# Nanobody variants against a B3/B4 tRNA-binding domain

Our target is a B3/B4 tRNA-binding domain-containing protein from Lactobacillales.

Target sequence: MTITKQANLEQAQLVTATFGFTNSKKDTAFWDTTLTPLLNEIEADLTLEQIRELPNITATKKAYKAVGLDAARHRPSSDSLLRRVVKGQGLYQINALVDVNNYLSLKLQLPIGSYDLAKIDGPISYQVAEEGAEYAGIGKGAINISHFPTLVDQQDAFGSPISDSTRAMIAPETTEAMLVVYAFGQSPAQLAAIEQTVKTVLQAAFNPEEITTEIIA

Starting nanobody, numbered sequentially along the chain: QVQLQESGGGLVQPGGSLRLSCTASESISSGYLMGWYRQISGKERELVARIDFYGEDTDYSDSVKGRFTITRDNTKNTVYLQMNSLKRGDTAVYYCNALSYDKGTETFIWGQGTQVTVSS

Every structure and every gain or loss in binding here is computed, not measured.

## Y32T, Y101L and D102W

If we introduce Y32T, Y101L and D102W into the binder, binding is predicted to weaken sharply. In the starting design, Y32 in CDR1 hydrogen-bonds to the backbone of target G139. In CDR3, Y101 rests against target R84, Y92 and I94, while D102 forms a salt bridge with target K140. Losing both rings and the charge may be too much, but the variant has no reliable pose to check. We keep the start.

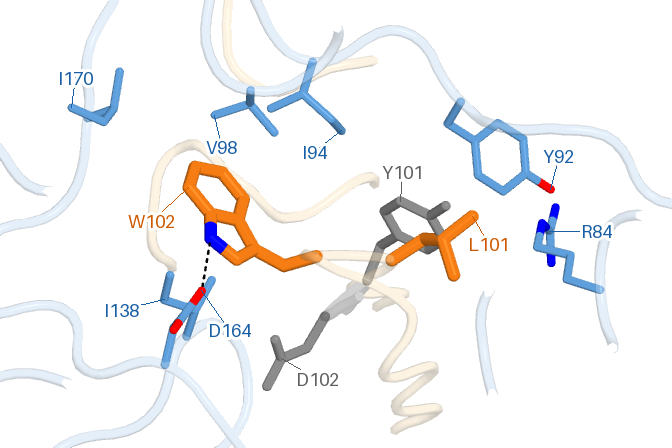
D102W and Y101L with target R84, Y92, I94 and D164, showing old side chains in gray, new ones in orange and target residues in blue. Each close-up shows one of several predicted models, with close polar atoms joined by dashes; a bond that most other predictions lack is treated as absent in the text.

## Y101H, G104F and T105I

My guess, following the prediction, is that Y101H, G104F and T105I greatly weaken binding. Binder G104 grazes target S80, L81 and R84, where a phenylalanine may not fit, and isoleucine cannot make T105's hydrogen bond to target S80. Histidine also shrinks the ring at 101. No dependable pose emerges, so the start remains the running best.

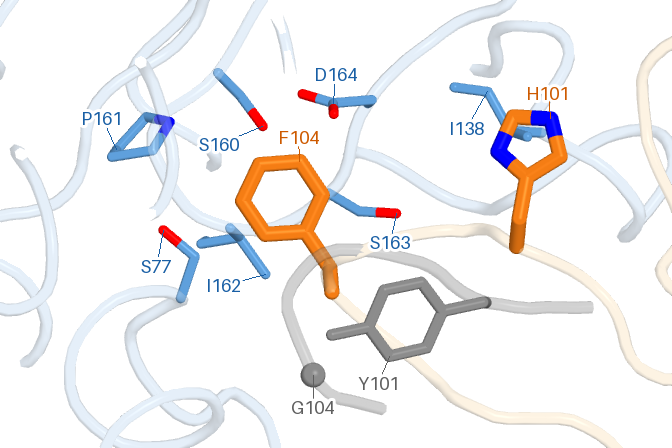
G104F and Y101H laid onto the earlier pose, with target S77, I162 and S163.

## E56T and K103R

The likely effect of E56T and K103R is stronger predicted binding. In CDR2, T56 still touches target K25 but gives up the salt bridge. In CDR3, R103 keeps lysine's salt bridge to target D164, and its broader charged tip hydrogen-bonds to target S77, Y115 and the S160 backbone instead of the I112 backbone. That network may outweigh the losses, which include binder D102's hydrogen bond to target S163. Both changes go forward.

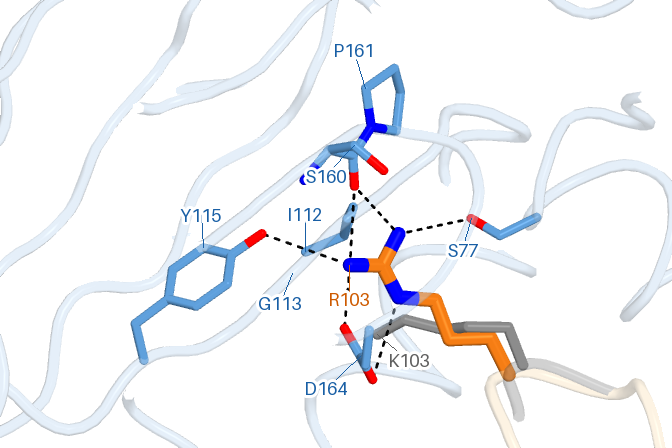
K103R with target S77, Y115, S160 and D164.

## F53M and G104L

We evaluate F53M and G104L, and the predicted call is strongly unfavorable. Methionine replaces a CDR2 ring lying against target I94, while leucine adds bulk beside the target helix carrying S80, L81 and R84. Either could matter, and we have no trustworthy pose to consult. The running best stands.

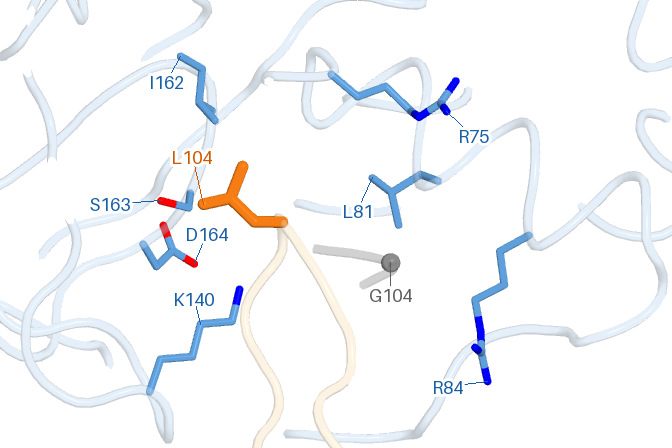
G104L laid onto the earlier pose, with target L81, R84 and I162.

## S30G, Y32F and G104A

If we make S30G, Y32F and G104A, binding is expected to weaken. Binder position 30 still only brushes target M169, F32 still lies against target G139, and A104 now presses on target S80, L81 and R84. The contacts offer no clear explanation, though even a methyl group could restrict a loop that needs glycine's flexibility. We keep none of these.

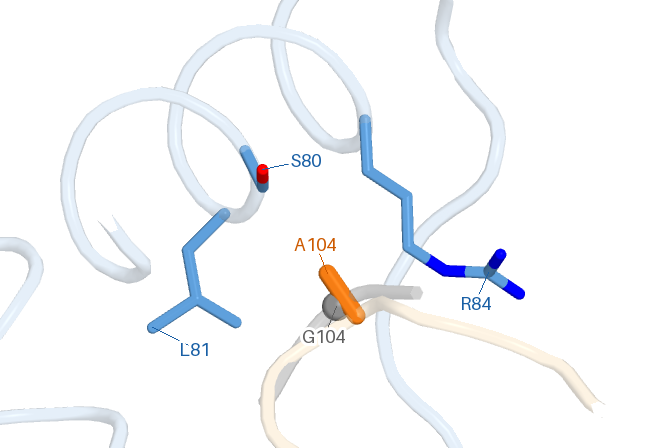
G104A with target S80, L81 and R84.

## S30I, D52N and D57S

Going by the prediction, my guess is that S30I, D52N and D57S strengthen binding. In CDR1, I30 settles against target M169 and A171, nonpolar partners that serine hardly used. In CDR2, N52 hydrogen-bonds to the side chain and backbone of target Q93; its amide can donate hydrogen bonds, which aspartate cannot. Position 57 stays marginal. These gains plausibly offset binder Y54's lost hydrogen bonds to target I94 and N95. This becomes the running best.

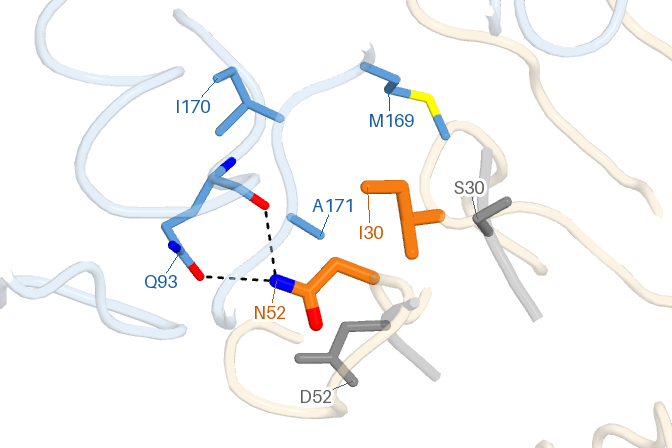
S30I and D52N with target Q93, M169 and A171.

## N52Y and G104R

The likely effect of N52Y and G104R is much weaker modelled binding. The binder trades the compact amide that engages target Q93 for a large ring, and again fills the space at 104. Crowding is plausible, but the complex cannot be placed with confidence. The running best is unchanged.

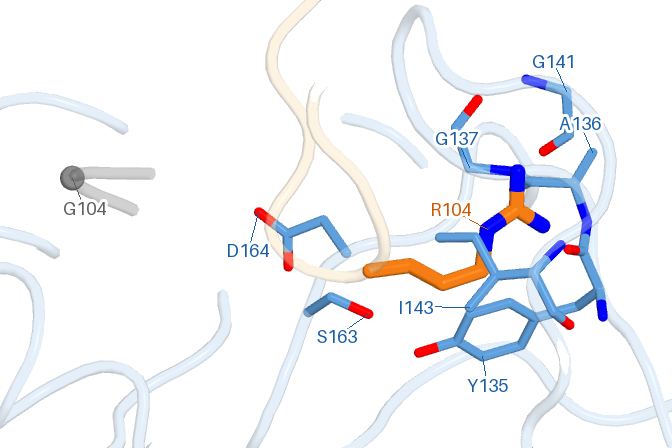
G104R laid onto the earlier pose, with target Y135, S163 and D164.

## Y32D and T56G

When Y32D and T56G are evaluated, the computed call is strongly unfavorable. Binder Y32 had engaged target G139, and T56 had engaged target K26 and Q93; neither replacement holds a steady contact. Binder N52 also shifts from target Q93 to I94, and I30 leaves target M169. Trimming both side chains seems to remove support from two loops, so we discard the variant.

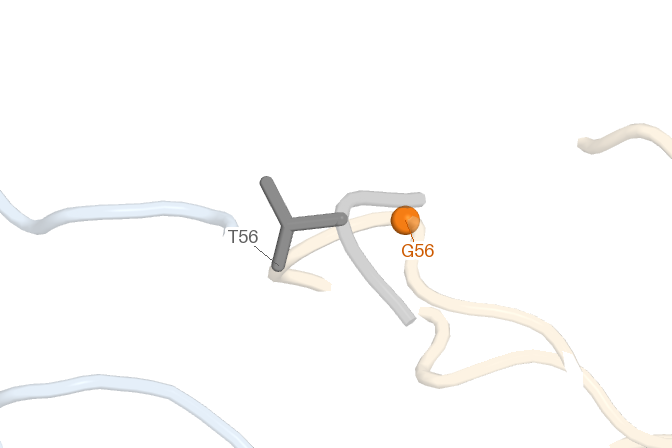
T56G, with the old binder laid onto the new pose and no target residue close enough to draw.

## S29P, F53Y and E106V

If S29P, F53Y and E106V go into the binder, binding is predicted to improve greatly. In CDR1, P29 nestles against target I138, and in CDR2, Y53 reaches target P172, where serine and phenylalanine had little or no contact. In CDR3, V106 gives up a salt bridge to target R84 and a hydrogen bond to target Y92, but lies against both.

Meanwhile, binder I30 gains a backbone hydrogen bond to target N95 and moves from M169 to I170, L33 picks up target I94, and Y32 largely releases target G139. I infer a better nonpolar fit overall, with no single change proven responsible. All three go forward.

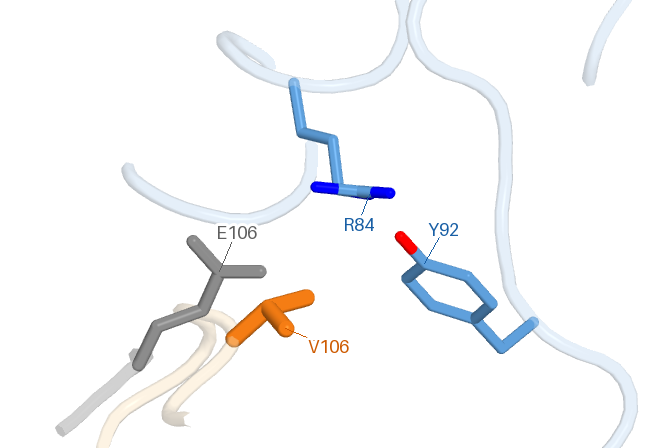
E106V with target R84 and Y92.

## T56D, D102N and R103K

My guess from the modelling is that T56D, D102N and R103K weaken binding. Binder D56 touches target K25 and hydrogen-bonds to the K26 backbone. K103 looks well placed, with a salt bridge to target D164, whereas R103 in the running best now sits by target I162 and the like-charged K140. But neutral binder N102 loses the salt bridge to K140, which may cost more than the rest gains. We keep the running best.

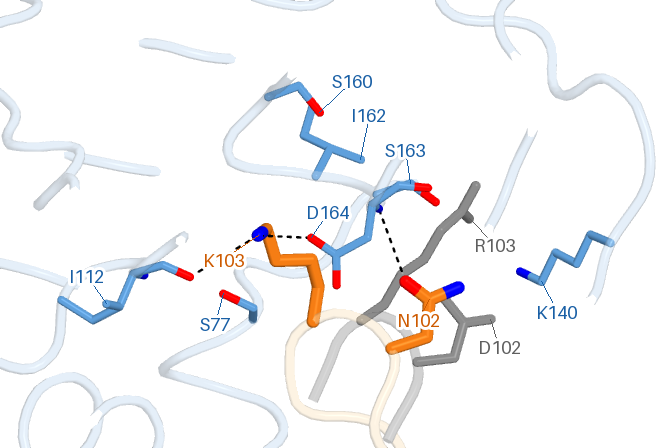
R103K and D102N with target K140, I162 and D164.

## S57R and T105W

The expected effect of S57R and T105W is that binding gets much weaker. Both add contacts at previously marginal positions: binder R57 forms a salt bridge with target D99, and W105 hydrogen-bonds to target S80. However, binder Y101 loses target L81 and its hydrogen bond to the Y92 backbone, and P29 leaves target I138. The larger side chains may displace more valuable contacts, and neither is kept.

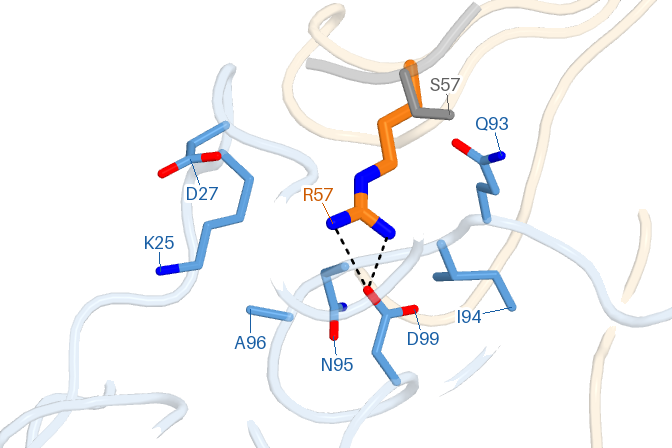
S57R with target Q93 and D99.

## Y32H, R103P and F108V

We evaluate Y32H, R103P and F108V, and the prediction is strongly unfavorable. Binder Y32 and F108 only skim the target, though their rings might support the binder's own loops. Proline removes R103's reach to target I162 and constrains the CDR3 backbone. With no credible pose, these remain possibilities, and the running best stays.

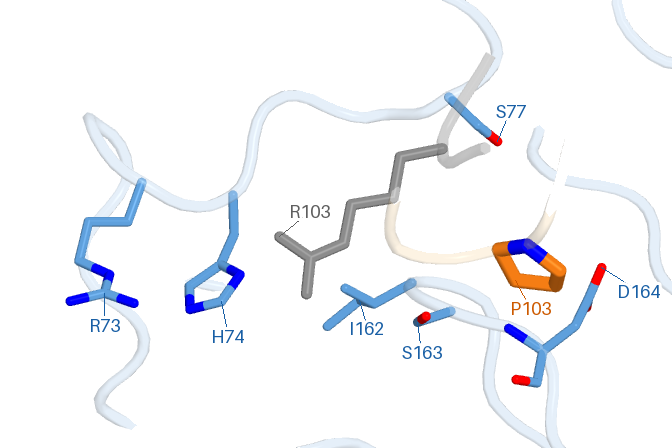
R103P laid onto the earlier pose, with target S77, I162 and D164.

## I30F, Y32V and T56D

If we introduce I30F, Y32V and T56D, binding is predicted to fall steeply. Binder F30 spreads onto target I94 and M169, but its backbone hydrogen bond to target N95 disappears. V32 touches target I138, and D56 shifts from target K26 to K25. Binder L33 and N52 both let go of target I94, suggesting that the loops sit less well despite the added packing. We set this aside.

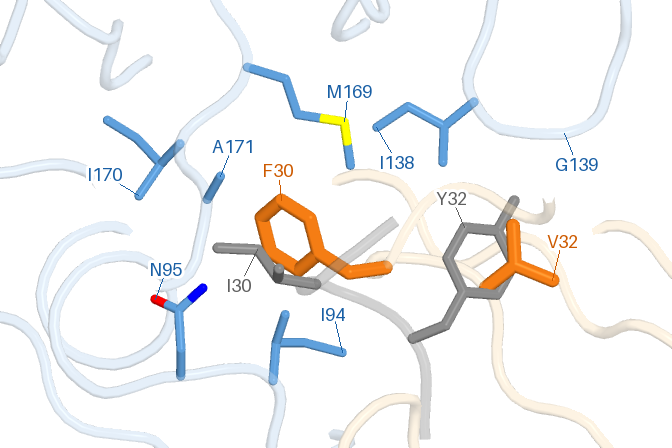
I30F and Y32V with target I94, N95, I138 and M169.

## Y53M and T56Q

My guess, on the computed evidence, is that Y53M and T56Q weaken binding considerably. Binder M53 loses target P172, and Q56 scarcely reaches target K26. Although binder Y54 takes over P172, P29 loses target I138, and I30 loses target N95 and I170. These flexible CDR2 replacements may therefore unsettle CDR1 too. The running best holds.

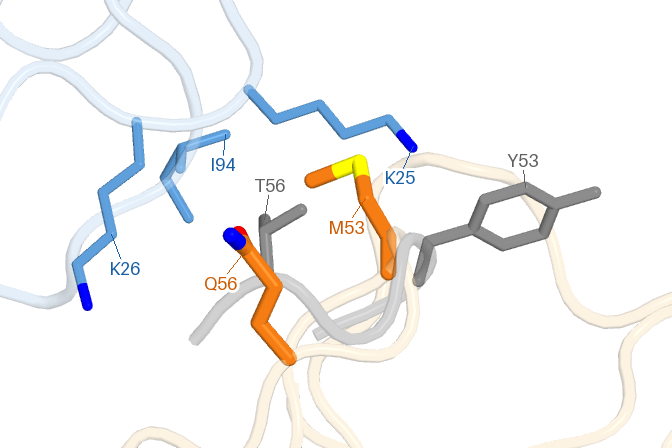
T56Q and Y53M with target K25, K26 and I94, the old binder laid onto the new pose.

## Y32E and Y101F

The likely effect of Y32E and Y101F is far weaker predicted binding. Phenylalanine keeps the ring that sits among target L81, L91, Y92 and I94, but lacks the hydroxyl available for hydrogen bonding to the Y92 backbone. Glutamate puts a charge near target I138 and G139. No convincing pose forms, and we cannot separate the two effects. Neither change is kept.

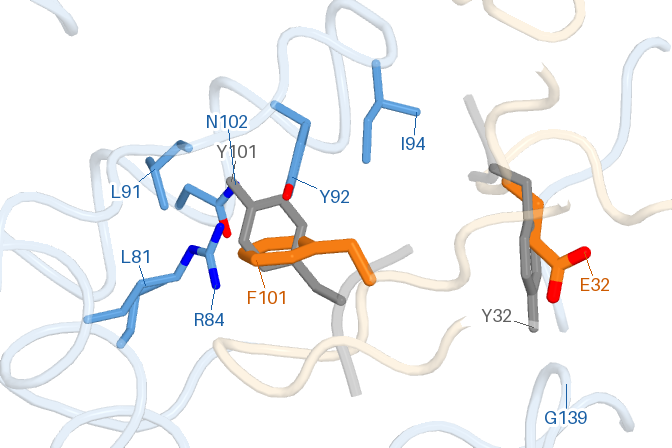
Y101F and Y32E with target L81, Y92, I94 and G139.

## N52V, T56Y and G104Q

On evaluating N52V, T56Y and G104Q, the computed call is strongly unfavorable. Valine removes the binder amide, at a position now hydrogen-bonded to the backbone of target I94. Tyrosine adds bulk beside target K26, as glutamine does beside target S77, S80 and L81. The pose is too uncertain to assign a cause, and the running best stays.

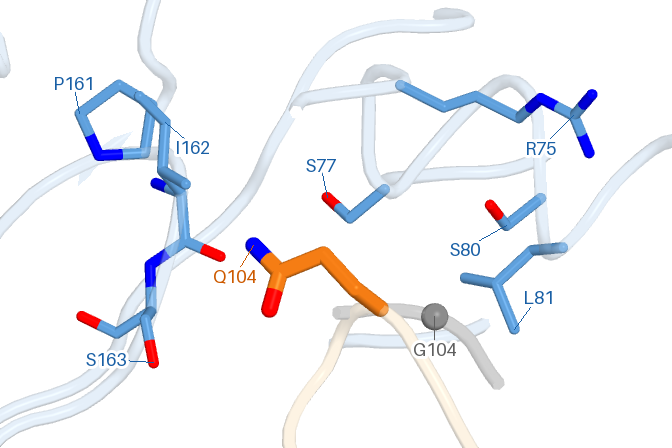
G104Q laid onto the earlier pose, with target S77, S80 and L81.

## What this target wants

The best design overall carries S29P, S30I, D52N, F53Y, E56T, D57S, K103R and E106V. It has a confidently modelled interface and is predicted to bind far better than the start.

Final sequence: QVQLQESGGGLVQPGGSLRLSCTASESIPIGYLMGWYRQISGKERELVARINYYGTSTDYSDSVKGRFTITRDNTKNTVYLQMNSLKRGDTAVYYCNALSYDRGTVTFIWGQGTQVTVSS

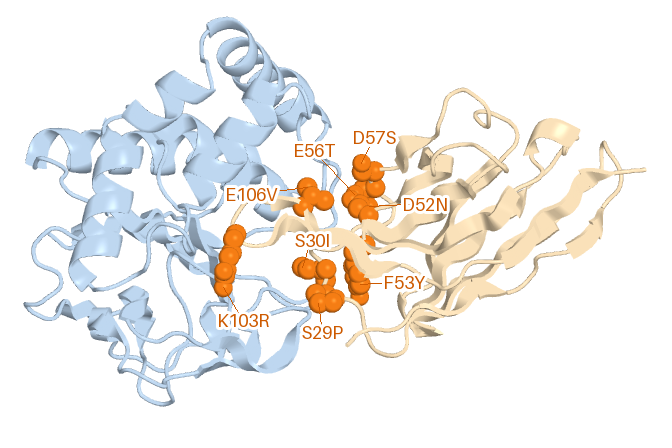
The final complex, with the target in pale blue, the binder in pale orange and side chains that differ from the start as orange spheres.

The predictions favor nonpolar cover for target Y92 and I94. Binder Y101 sits against both and hydrogen-bonds to the Y92 backbone, supported by L33, L99, V106 and the arm of R50. Nearby, they favor compact nonpolar side chains in CDR1, with P29 on target I138 and I30 on target I170 through P172, plus an aromatic Y53 on P172.

For polar contacts, they favor a small amide at binder 52 for the backbone of target I94, threonine at 56 beside target K26, and an acid at 102 for target K140. Binder Y54 covers target N23, S24 and N95, and R103 rests on target I162.

The predictions argue against enlarging binder G104, replacing Y32 or Y101, or adding bulk at 57 and 105 together. Because every variant combines changes, these preferences are inferences. Above all, favor packing that preserves the neighboring backbone hydrogen bonds: an extra salt bridge or a larger side chain does not by itself mean stronger predicted binding.